User: The binder, an antibody Fv, covers a helix, the following loop and neighboring strands on a DUF306 domain-containing protein from Shimia.

Target: MKAAITACALICATASASAAQSLIGTWTCARDTVQSTALSNVTFDANGRLNALVNITFLGVDQKVFAQARYRSDYVFEAGTLSDTPVGASINAFTIDGEDARKSDHAERLRMSLLDGAAGAAKVQFTSENYMLITPGGDPINCVRMK

Starting Fv: VH: QVQLQQSDAELVKPGASVKISCKASGYTFTDYEMHWAKQKPEQGLEWIGYIDLFDGVTKYNEKFKGKATLTADKSSSTAYMQLNSLTSEDSAVYFCKRGVRDHWGQGTTLTVSS VL: DIQMTQSPASLSVSVGETVTITCRASENIGRFLAWYQQKQGKSPQLLVYAASNLKDGVPSRFSGSGSGTQYSLKINSLQSEDFGSYYCQHYYGLPFTFGGGTRLEIK

Predicted structure:
Amino acid sequence: MKAAITACALICATASASAAQSLIGTWTCARDTVQSTALSNVTFDANGRLNALVNITFLGVDQKVFAQARYRSDYVFEAGTLSDTPVGASINAFTIDGEDARKSDHAERLRMSLLDGAAGAAKVQFTSENYMLITPGGDPINCVRMK
Amino acid sequence: QVQLQQSDAELVKPGASVKISCKASGYTFTDYEMHWAKQKPEQGLEWIGYIDLFDGVTKYNEKFKGKATLTADKSSSTAYMQLNSLTSEDSAVYFCKRGVRDHWGQGTTLTVSS
Amino acid sequence: DIQMTQSPASLSVSVGETVTITCRASENIGRFLAWYQQKQGKSPQLLVYAASNLKDGVPSRFSGSGSGTQYSLKINSLQSEDFGSYYCQHYYGLPFTFGGGTRLEIK
């Protein structure tokens, strides 16, 4: 079932919101899809660079598949709309039933899906100074500001 | 403005080695990966490999393992590809390319002639 | 390795015509396909990524389509600057491979 496990959950980054609130800083973000559960630490810096460390558990397959990826992009946040352009990605861990598979085609396909992330817009709604909801074209991303 | 400036054309004898450079400017060199490709004079593109400047990871097309070695010098923002044990089959134009973006170097023509 | 079979190898057409170039993968590559244009003496330039997404700045007369193993690049109302070579490339897994290319020449 390895081939069926390639999933795309992620911080393909896209968002919006028009509140004059700052994305800058580090957030813990969660996204649940039918294909995966992702939990990430996302840092938006003042120079327009996004850095993320993403932990992904893949769903809907017989094997237990887990990945940890590092993702970098250039982001733009204007008028409540967030978009980004991928810069780099690496796979820190990729396991299938607990066995290391970082050198597998599955791991490379995940890396390329992060880098292939189309520049698209997502809306950002700040529900407080420490909470935001990012709504891309799919399942929402719930973020809490880290201290 | 992103620029990738490659070293000049090379004319070399069979059996020699050559080191092609790709000097980057206009962006943060260590944030991106650098890809290399080969194009024979009659057309035909082949992907050689990449080096991720962020963590130093290299990946090669198996066809080029032992033929090509990818390195970089972070202090000069320059990526390198060394080609060993040259034969006439290595005569081609070689390109560097930044990441998945369409920023290509101008190409370096390598001619291997006895 | 995944093989990319591109056709036709060359075309001779006139300005204003519509052209379709096809690319077939030896196995399912999903959306992981790109199209490149290369004018003589120049570096390749990305036209389409993810099978159907136009790179910013590429004229809308270009379109990509396909999924699975069959892909097409279509050029509507061909312009004089569109002549050159076109390549598909998959990036589904390593190694990345290119199609053999299509040379588009003025009739």

What is that surface like?

Advisor: The helix mixes charged Glu108, Arg109 and Arg111 with hydrophobic Met112 and Leu115. The loop carries Asp116, and the strands present Arg49, Arg70, Arg72 and Val87. Binder residues are marked HC (heavy chain) or LC (light chain), numbered sequentially along each; unmarked residues are the target's. Every effect here rests on a model's assessment of a predicted interface, so neither structures nor outcomes are measured.

User: What about HC tyrosine 32 to phenylalanine, HC tyrosine 50 to phenylalanine and HC arginine 101 to alanine?

Advisor: HC Tyr32 rests on Val87, HC Tyr50 hydrogen-bonds to Arg111, and HC Arg101 grazes Thr85 and Pro86. The calculation strongly disfavors this mutant and cannot place it reliably. Losing the hydroxyl that engages Arg111 may contribute.

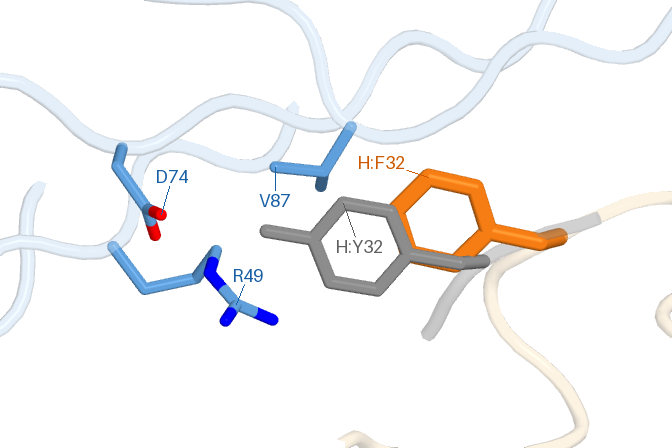
HC tyrosine 32 to phenylalanine near Arg49, Asp74 and Val87, with the old side chain gray, the new orange and target residues blue. Dashes in these pictures mark polar contacts in a single prediction; the discussion ignores those that don't recur across predictions.

User: And HC valine 100 to isoleucine with LC arginine 31 to aspartate?

Advisor: HC Val100 lies against Met112 and Leu115, and LC Arg31 forms a salt bridge with Asp116. The predicted effect is positive, and both mutations enter the baseline, the best design so far. Neither new residue makes steady contact, but hydrogen bonds appear from HC Tyr50 to Glu108 and from HC Arg101 to the Leu115 backbone, so the benefit may be indirect.

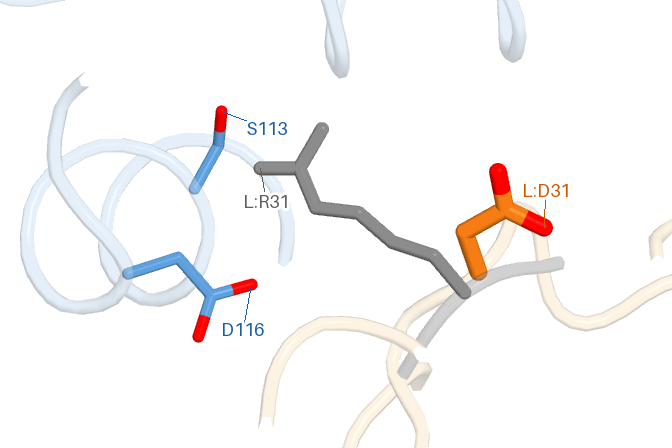
LC arginine 31 to aspartate, near Ser113 and Asp116.

User: HC arginine 101 to glycine, LC phenylalanine 32 to leucine and LC tyrosine 91 to alanine?

Advisor: HC Arg101 hydrogen-bonds to the backbone of Leu115 and Asp116. LC Phe32 covers Arg109, Met112 and Ser113, while LC Tyr91 meets Met112 and Asp116. The predicted effect is strongly negative. No dependable pose emerges, perhaps because the smaller side chains leave the helix poorly covered.

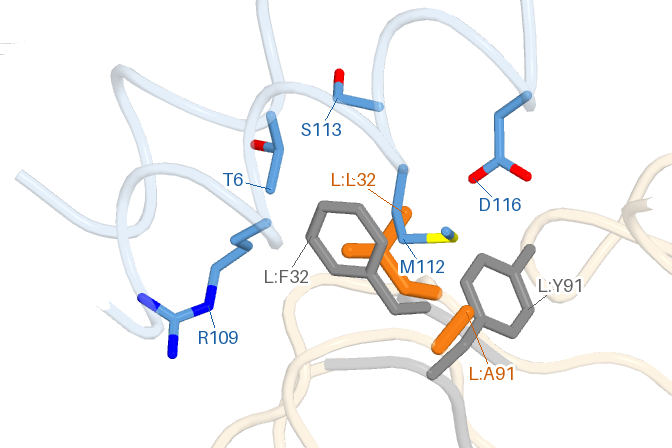
LC phenylalanine 32 to leucine and LC tyrosine 91 to alanine, overlaid on the baseline pose near Arg109, Met112 and Asp116.

User: What of HC glutamate 33 to phenylalanine, LC phenylalanine 32 to leucine and LC phenylalanine 96 to tyrosine?

Advisor: HC Glu33 pairs with Arg111, LC Phe32 lies along the helix, and LC Phe96 touches Glu108 and Met112. This mutant is heavily disfavored by the calculation. Its placement is uncertain; removing an acidic partner of Arg111 is one plausible cost.

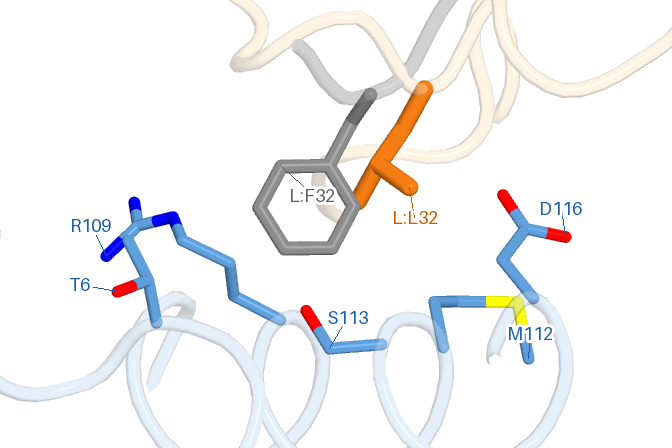
LC phenylalanine 32 to leucine, with Arg109, Met112 and Ser113.

User: HC arginine 101 to lysine, LC phenylalanine 32 to tyrosine and LC tyrosine 91 to glutamine?

Advisor: HC Arg101 holds the Leu115 and Asp116 backbone, both aromatics touch Met112, and LC Tyr91 hydrogen-bonds to Asp116. The predicted effect is sharply negative. HC Lys101 bonds to the Leu115 and Gly117 backbone, LC Tyr32 contacts Ser113 and Asp116, and LC Gln91 keeps only Met112. Thinner aromatic cover of the helix may matter.

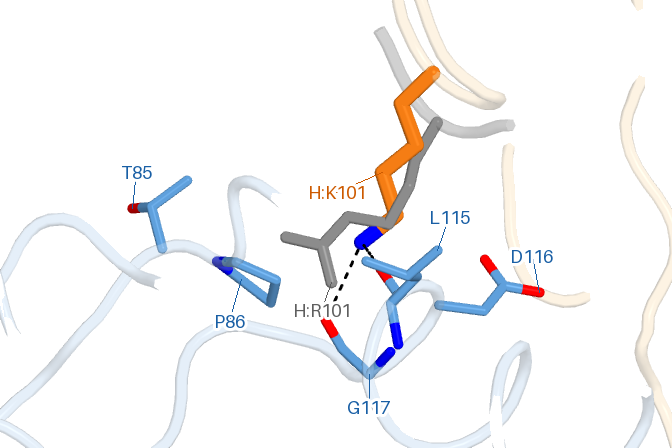
HC arginine 101 to lysine, beside Leu115, Asp116 and Gly117.

User: How about HC glutamate 33 to tyrosine with LC leucine 94 to glycine?

Advisor: HC Glu33 bridges to Arg111, while LC Leu94 only brushes Asp105. The calculation strongly disfavors the pair and finds no convincing pose. The missing acid is again a suspect, although glycine could also loosen its loop.

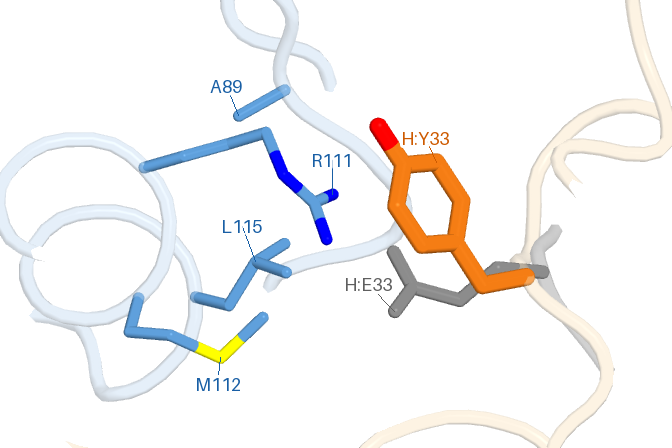
HC glutamate 33 to tyrosine, overlaid on the baseline pose near Arg111 and Met112.

User: HC aspartate 31 to isoleucine, HC tyrosine 32 to phenylalanine and LC phenylalanine 32 to threonine?

Advisor: HC Asp31 pairs with Arg49 and makes a backbone hydrogen bond with Arg72; HC Tyr32 touches Val87, and LC Phe32 the helix. The predicted effect is large and negative. The binder sits differently, with HC Ile31 skimming Arg109, HC Phe32 skimming Asp105 and LC Thr32 against Arg111, suggesting lost anchorage on the strands.

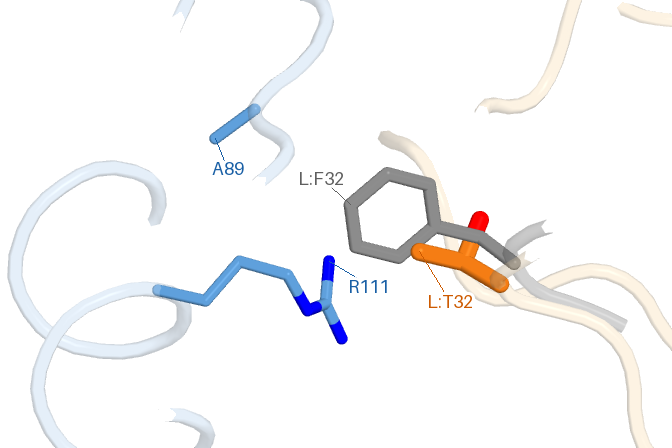
LC phenylalanine 32 to threonine near Ala89 and Arg111, with the baseline overlaid on the mutant's pose.

User: What does LC tyrosine 91 to arginine do?

Advisor: LC Tyr91 touches Met112 and hydrogen-bonds to Asp116. This mutation is favored by the calculation and joins the baseline. Arginine keeps both neighbors and forms a salt bridge with Asp116, probably helping because its long stem suits methionine while its charge complements aspartate. HC Ile100 also settles against Met112, Leu115 and Asp116.

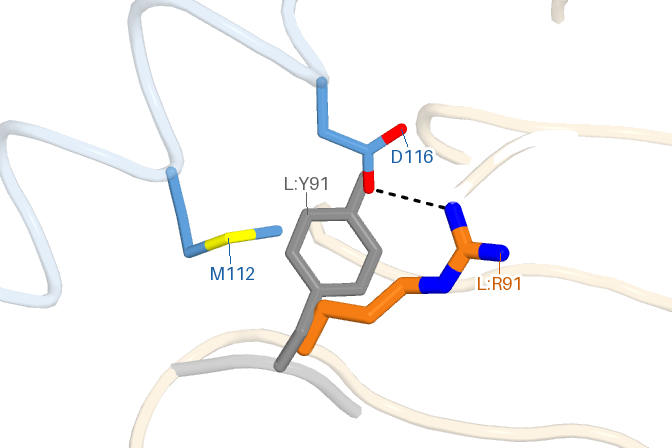
LC tyrosine 91 to arginine, with Met112 and Asp116.

User: HC tyrosine 50 to arginine with HC arginine 101 to glycine?

Advisor: HC Tyr50 hydrogen-bonds to Glu108 and Arg111; HC Arg101 now only grazes Thr85, Pro86, Leu115 and Gly117. The calculation heavily disfavors this mutant. HC Arg50 pairs with Glu108 but approaches Arg111, and HC Gly101 has no stable contact. Charge repulsion or a looser loop could outweigh the new bridge.

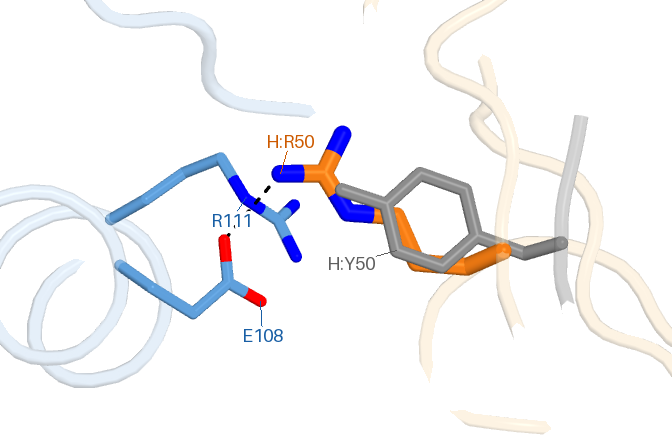
HC tyrosine 50 to arginine, beside Glu108 and Arg111.

User: And LC tyrosine 49 to alanine with LC arginine 91 to serine?

Advisor: LC Tyr49 skims Asp116, Gly117 and Ala119, and LC Arg91 engages Met112 and Asp116. The predicted effect is strongly negative. LC Ala49 makes no lasting contact, while LC Ser91 hydrogen-bonds to Asp116 but misses Met112. HC Arg101 takes over the salt bridge, so lost packing may be the cost.

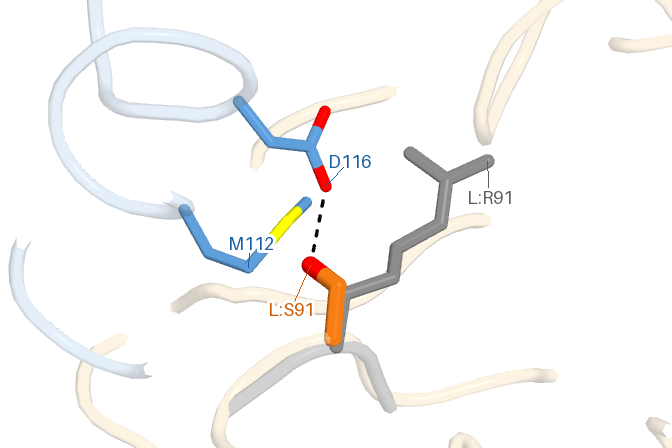
LC arginine 91 to serine near Met112 and Asp116, with the baseline overlaid on the mutant's pose.

User: HC tyrosine 32 to phenylalanine, HC phenylalanine 54 to leucine and LC arginine 91 to asparagine?

Advisor: HC Tyr32 meets Val87, HC Phe54 leans on Arg72, and LC Arg91 spans Met112 and Asp116. The combination is strongly disfavored by the calculation. Without a trustworthy pose, contacts cannot explain why.

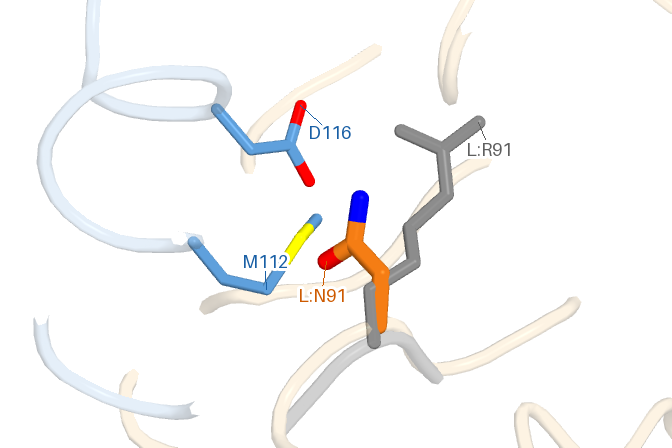
LC arginine 91 to asparagine, overlaid on the baseline pose near Met112 and Asp116.

User: What about HC tyrosine 50 to glutamate, HC arginine 101 to tryptophan and LC alanine 50 to glutamine?

Advisor: HC Tyr50 bonds to Glu108 and Arg111, HC Arg101 brushes Pro86 and its surroundings, and LC Ala50 touches Ala118. The predicted effect is very negative. HC Trp101 meets Pro86, LC Gln50 bonds to the Asp116 backbone, and HC Glu50 pairs with Arg111 but nears Glu108. Either charge at HC position 50 faces a like charge, which may be costly.

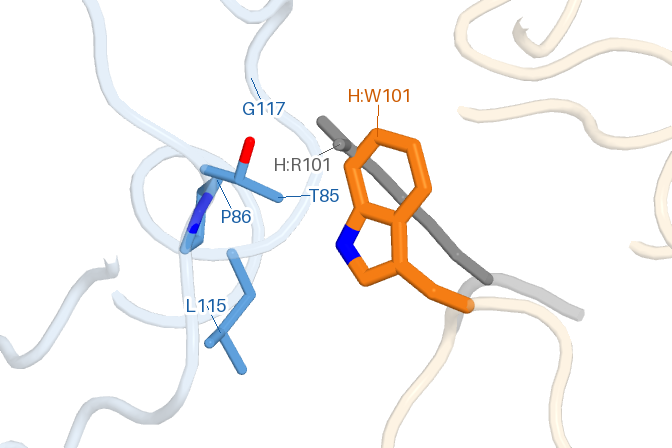
HC arginine 101 to tryptophan, among Thr85, Pro86, Leu115 and Gly117.

User: LC asparagine 53 to leucine with LC leucine 94 to phenylalanine?

Advisor: LC Asn53 contacts Ala118 and Ala119, and LC Leu94 contacts Glu108. The calculation disfavors this mutant. LC Leu53 keeps only Ala118, and LC Phe94 stays on Glu108. HC Tyr50 loses its hydrogen bond to Glu108, possibly part of the penalty.

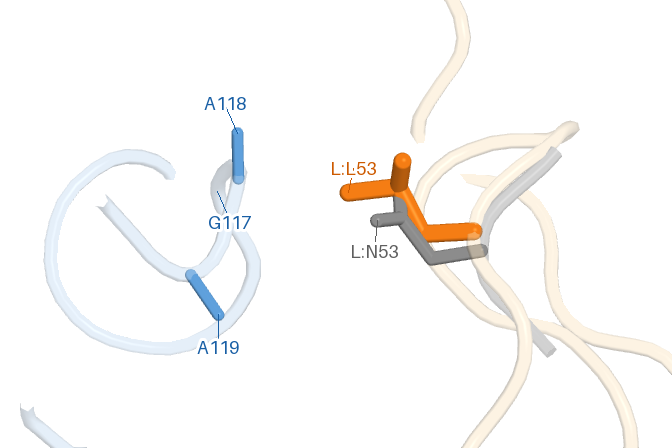
LC asparagine 53 to leucine, along Gly117, Ala118 and Ala119.

User: And LC arginine 91 to valine?

Advisor: LC Arg91 lies against Met112 and pairs with Asp116. The predicted effect is negative. Valine touches both but cannot form the salt bridge, so this lone mutation suggests that the charge matters.

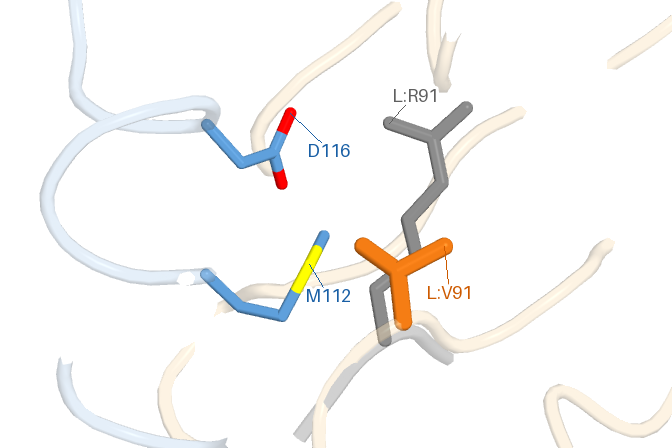
LC arginine 91 to valine, with Met112 and Asp116.

User: LC arginine 91 to asparagine, LC tyrosine 92 to leucine and LC phenylalanine 96 to leucine?

Advisor: LC Arg91 engages Met112 and Asp116, LC Tyr92 hydrogen-bonds to Arg109, and LC Phe96 touches Met112. This set is disfavored by the calculation. The leucines preserve the packing, but LC Asn91 touches only Asp116. Losing the Asp116 bridge and the Arg109 hydrogen bond may outweigh a new bridge from LC Glu27 to Arg109.

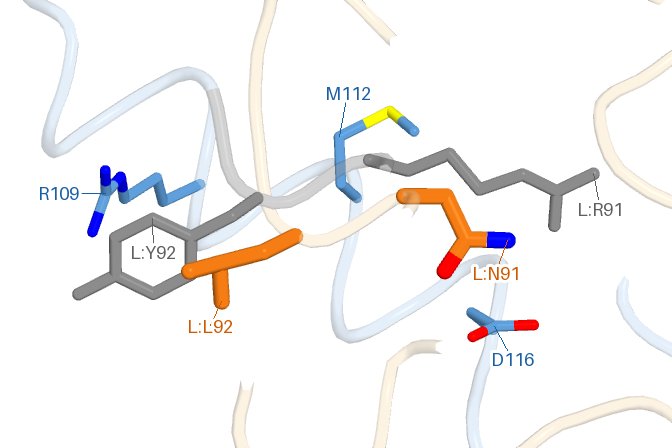
LC arginine 91 to asparagine and LC tyrosine 92 to leucine, near Arg109, Met112 and Asp116.

User: How about HC aspartate 31 to histidine, HC tyrosine 50 to aspartate and LC tyrosine 92 to leucine?

Advisor: HC Asp31 pairs with Arg49, HC Tyr50 bonds to Glu108 and Arg111, and LC Tyr92 to Arg109. The predicted effect is strongly negative. No reliable arrangement results, perhaps because several polar contacts are disturbed together.

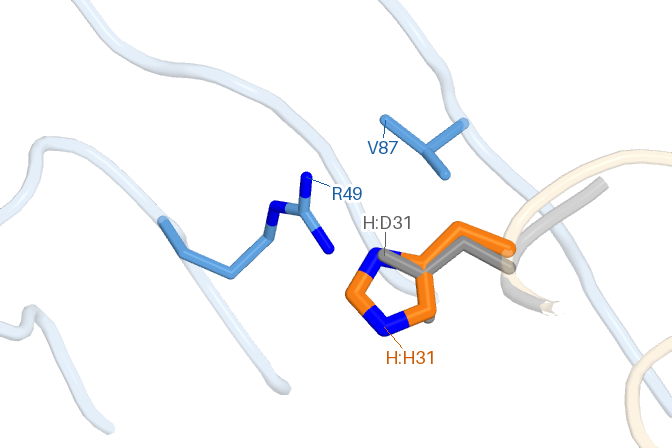
HC aspartate 31 to histidine, overlaid on the baseline pose near Arg49 and Val87.

User: HC glutamate 33 to aspartate, HC aspartate 52 to asparagine and HC phenylalanine 54 to tryptophan?

Advisor: HC Glu33 pairs with Arg111, HC Asp52 grazes Ala89, and HC Phe54 rests on Arg72. The calculation favors this mutant, which becomes the baseline. HC Asp33 keeps the bridge, HC Asn52 hydrogen-bonds to the Ala89 backbone, and HC Trp54 spreads over Arg70, Tyr71, Arg72, Gly88 and Ala89. HC Asp31 also gains a bridge to Arg72. Broader strand coverage probably helps, though no mutation can be credited alone.

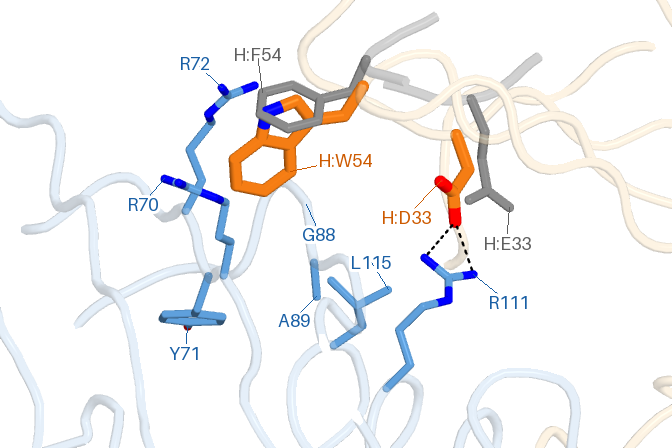
HC phenylalanine 54 to tryptophan and HC glutamate 33 to aspartate, with Arg70, Arg72, Ala89 and Arg111.

User: Which design is best overall?

Advisor: That baseline, which the calculation favors far above the start. It carries HC Asp33, HC Asn52, HC Trp54, HC Ile100, LC Asp31 and LC Arg91.

Sequence: VH: QVQLQQSDAELVKPGASVKISCKASGYTFTDYDMHWAKQKPEQGLEWIGYINLWDGVTKYNEKFKGKATLTADKSSSTAYMQLNSLTSEDSAVYFCKRGIRDHWGQGTTLTVSS VL: DIQMTQSPASLSVSVGETVTITCRASENIGDFLAWYQQKQGKSPQLLVYAASNLKDGVPSRFSGSGSGTQYSLKINSLQSEDFGSYYCQHRYGLPFTFGGGTRLEIK

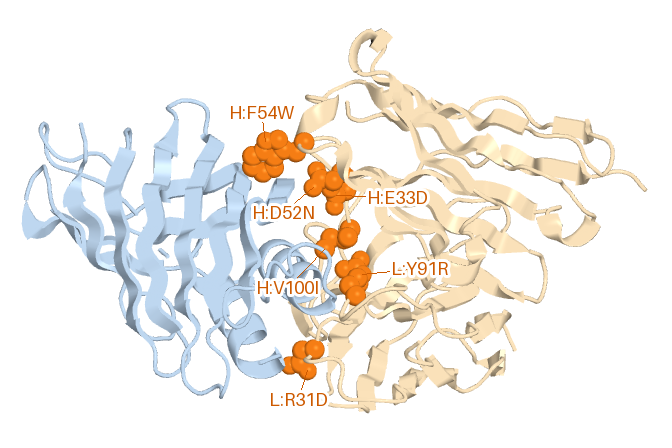
The whole final complex, target pale blue and binder pale orange, with side chains that differ from the start as orange spheres.

User: What does this target want from a binder?

Advisor: The predictions favor complementary charges: HC Asp31 facing Arg49 and Arg72, an acid at HC position 33 facing Arg111, and LC Arg91 facing Asp116. Between Glu108 and Arg111, they prefer the neutral, hydrogen-bonding HC Tyr50. They also favor broad packing, with HC Trp54 and HC Tyr32 on the strands, and HC Ile100, LC Phe32, LC Tyr92 and LC Phe96 along the helix.

They disfavor mutants that remove those acids, put a charge at HC position 50 or shrink the aromatics on the helix. Only LC position 91 is tested alone, so the other preferences are inferred from combined mutations and modelled contacts.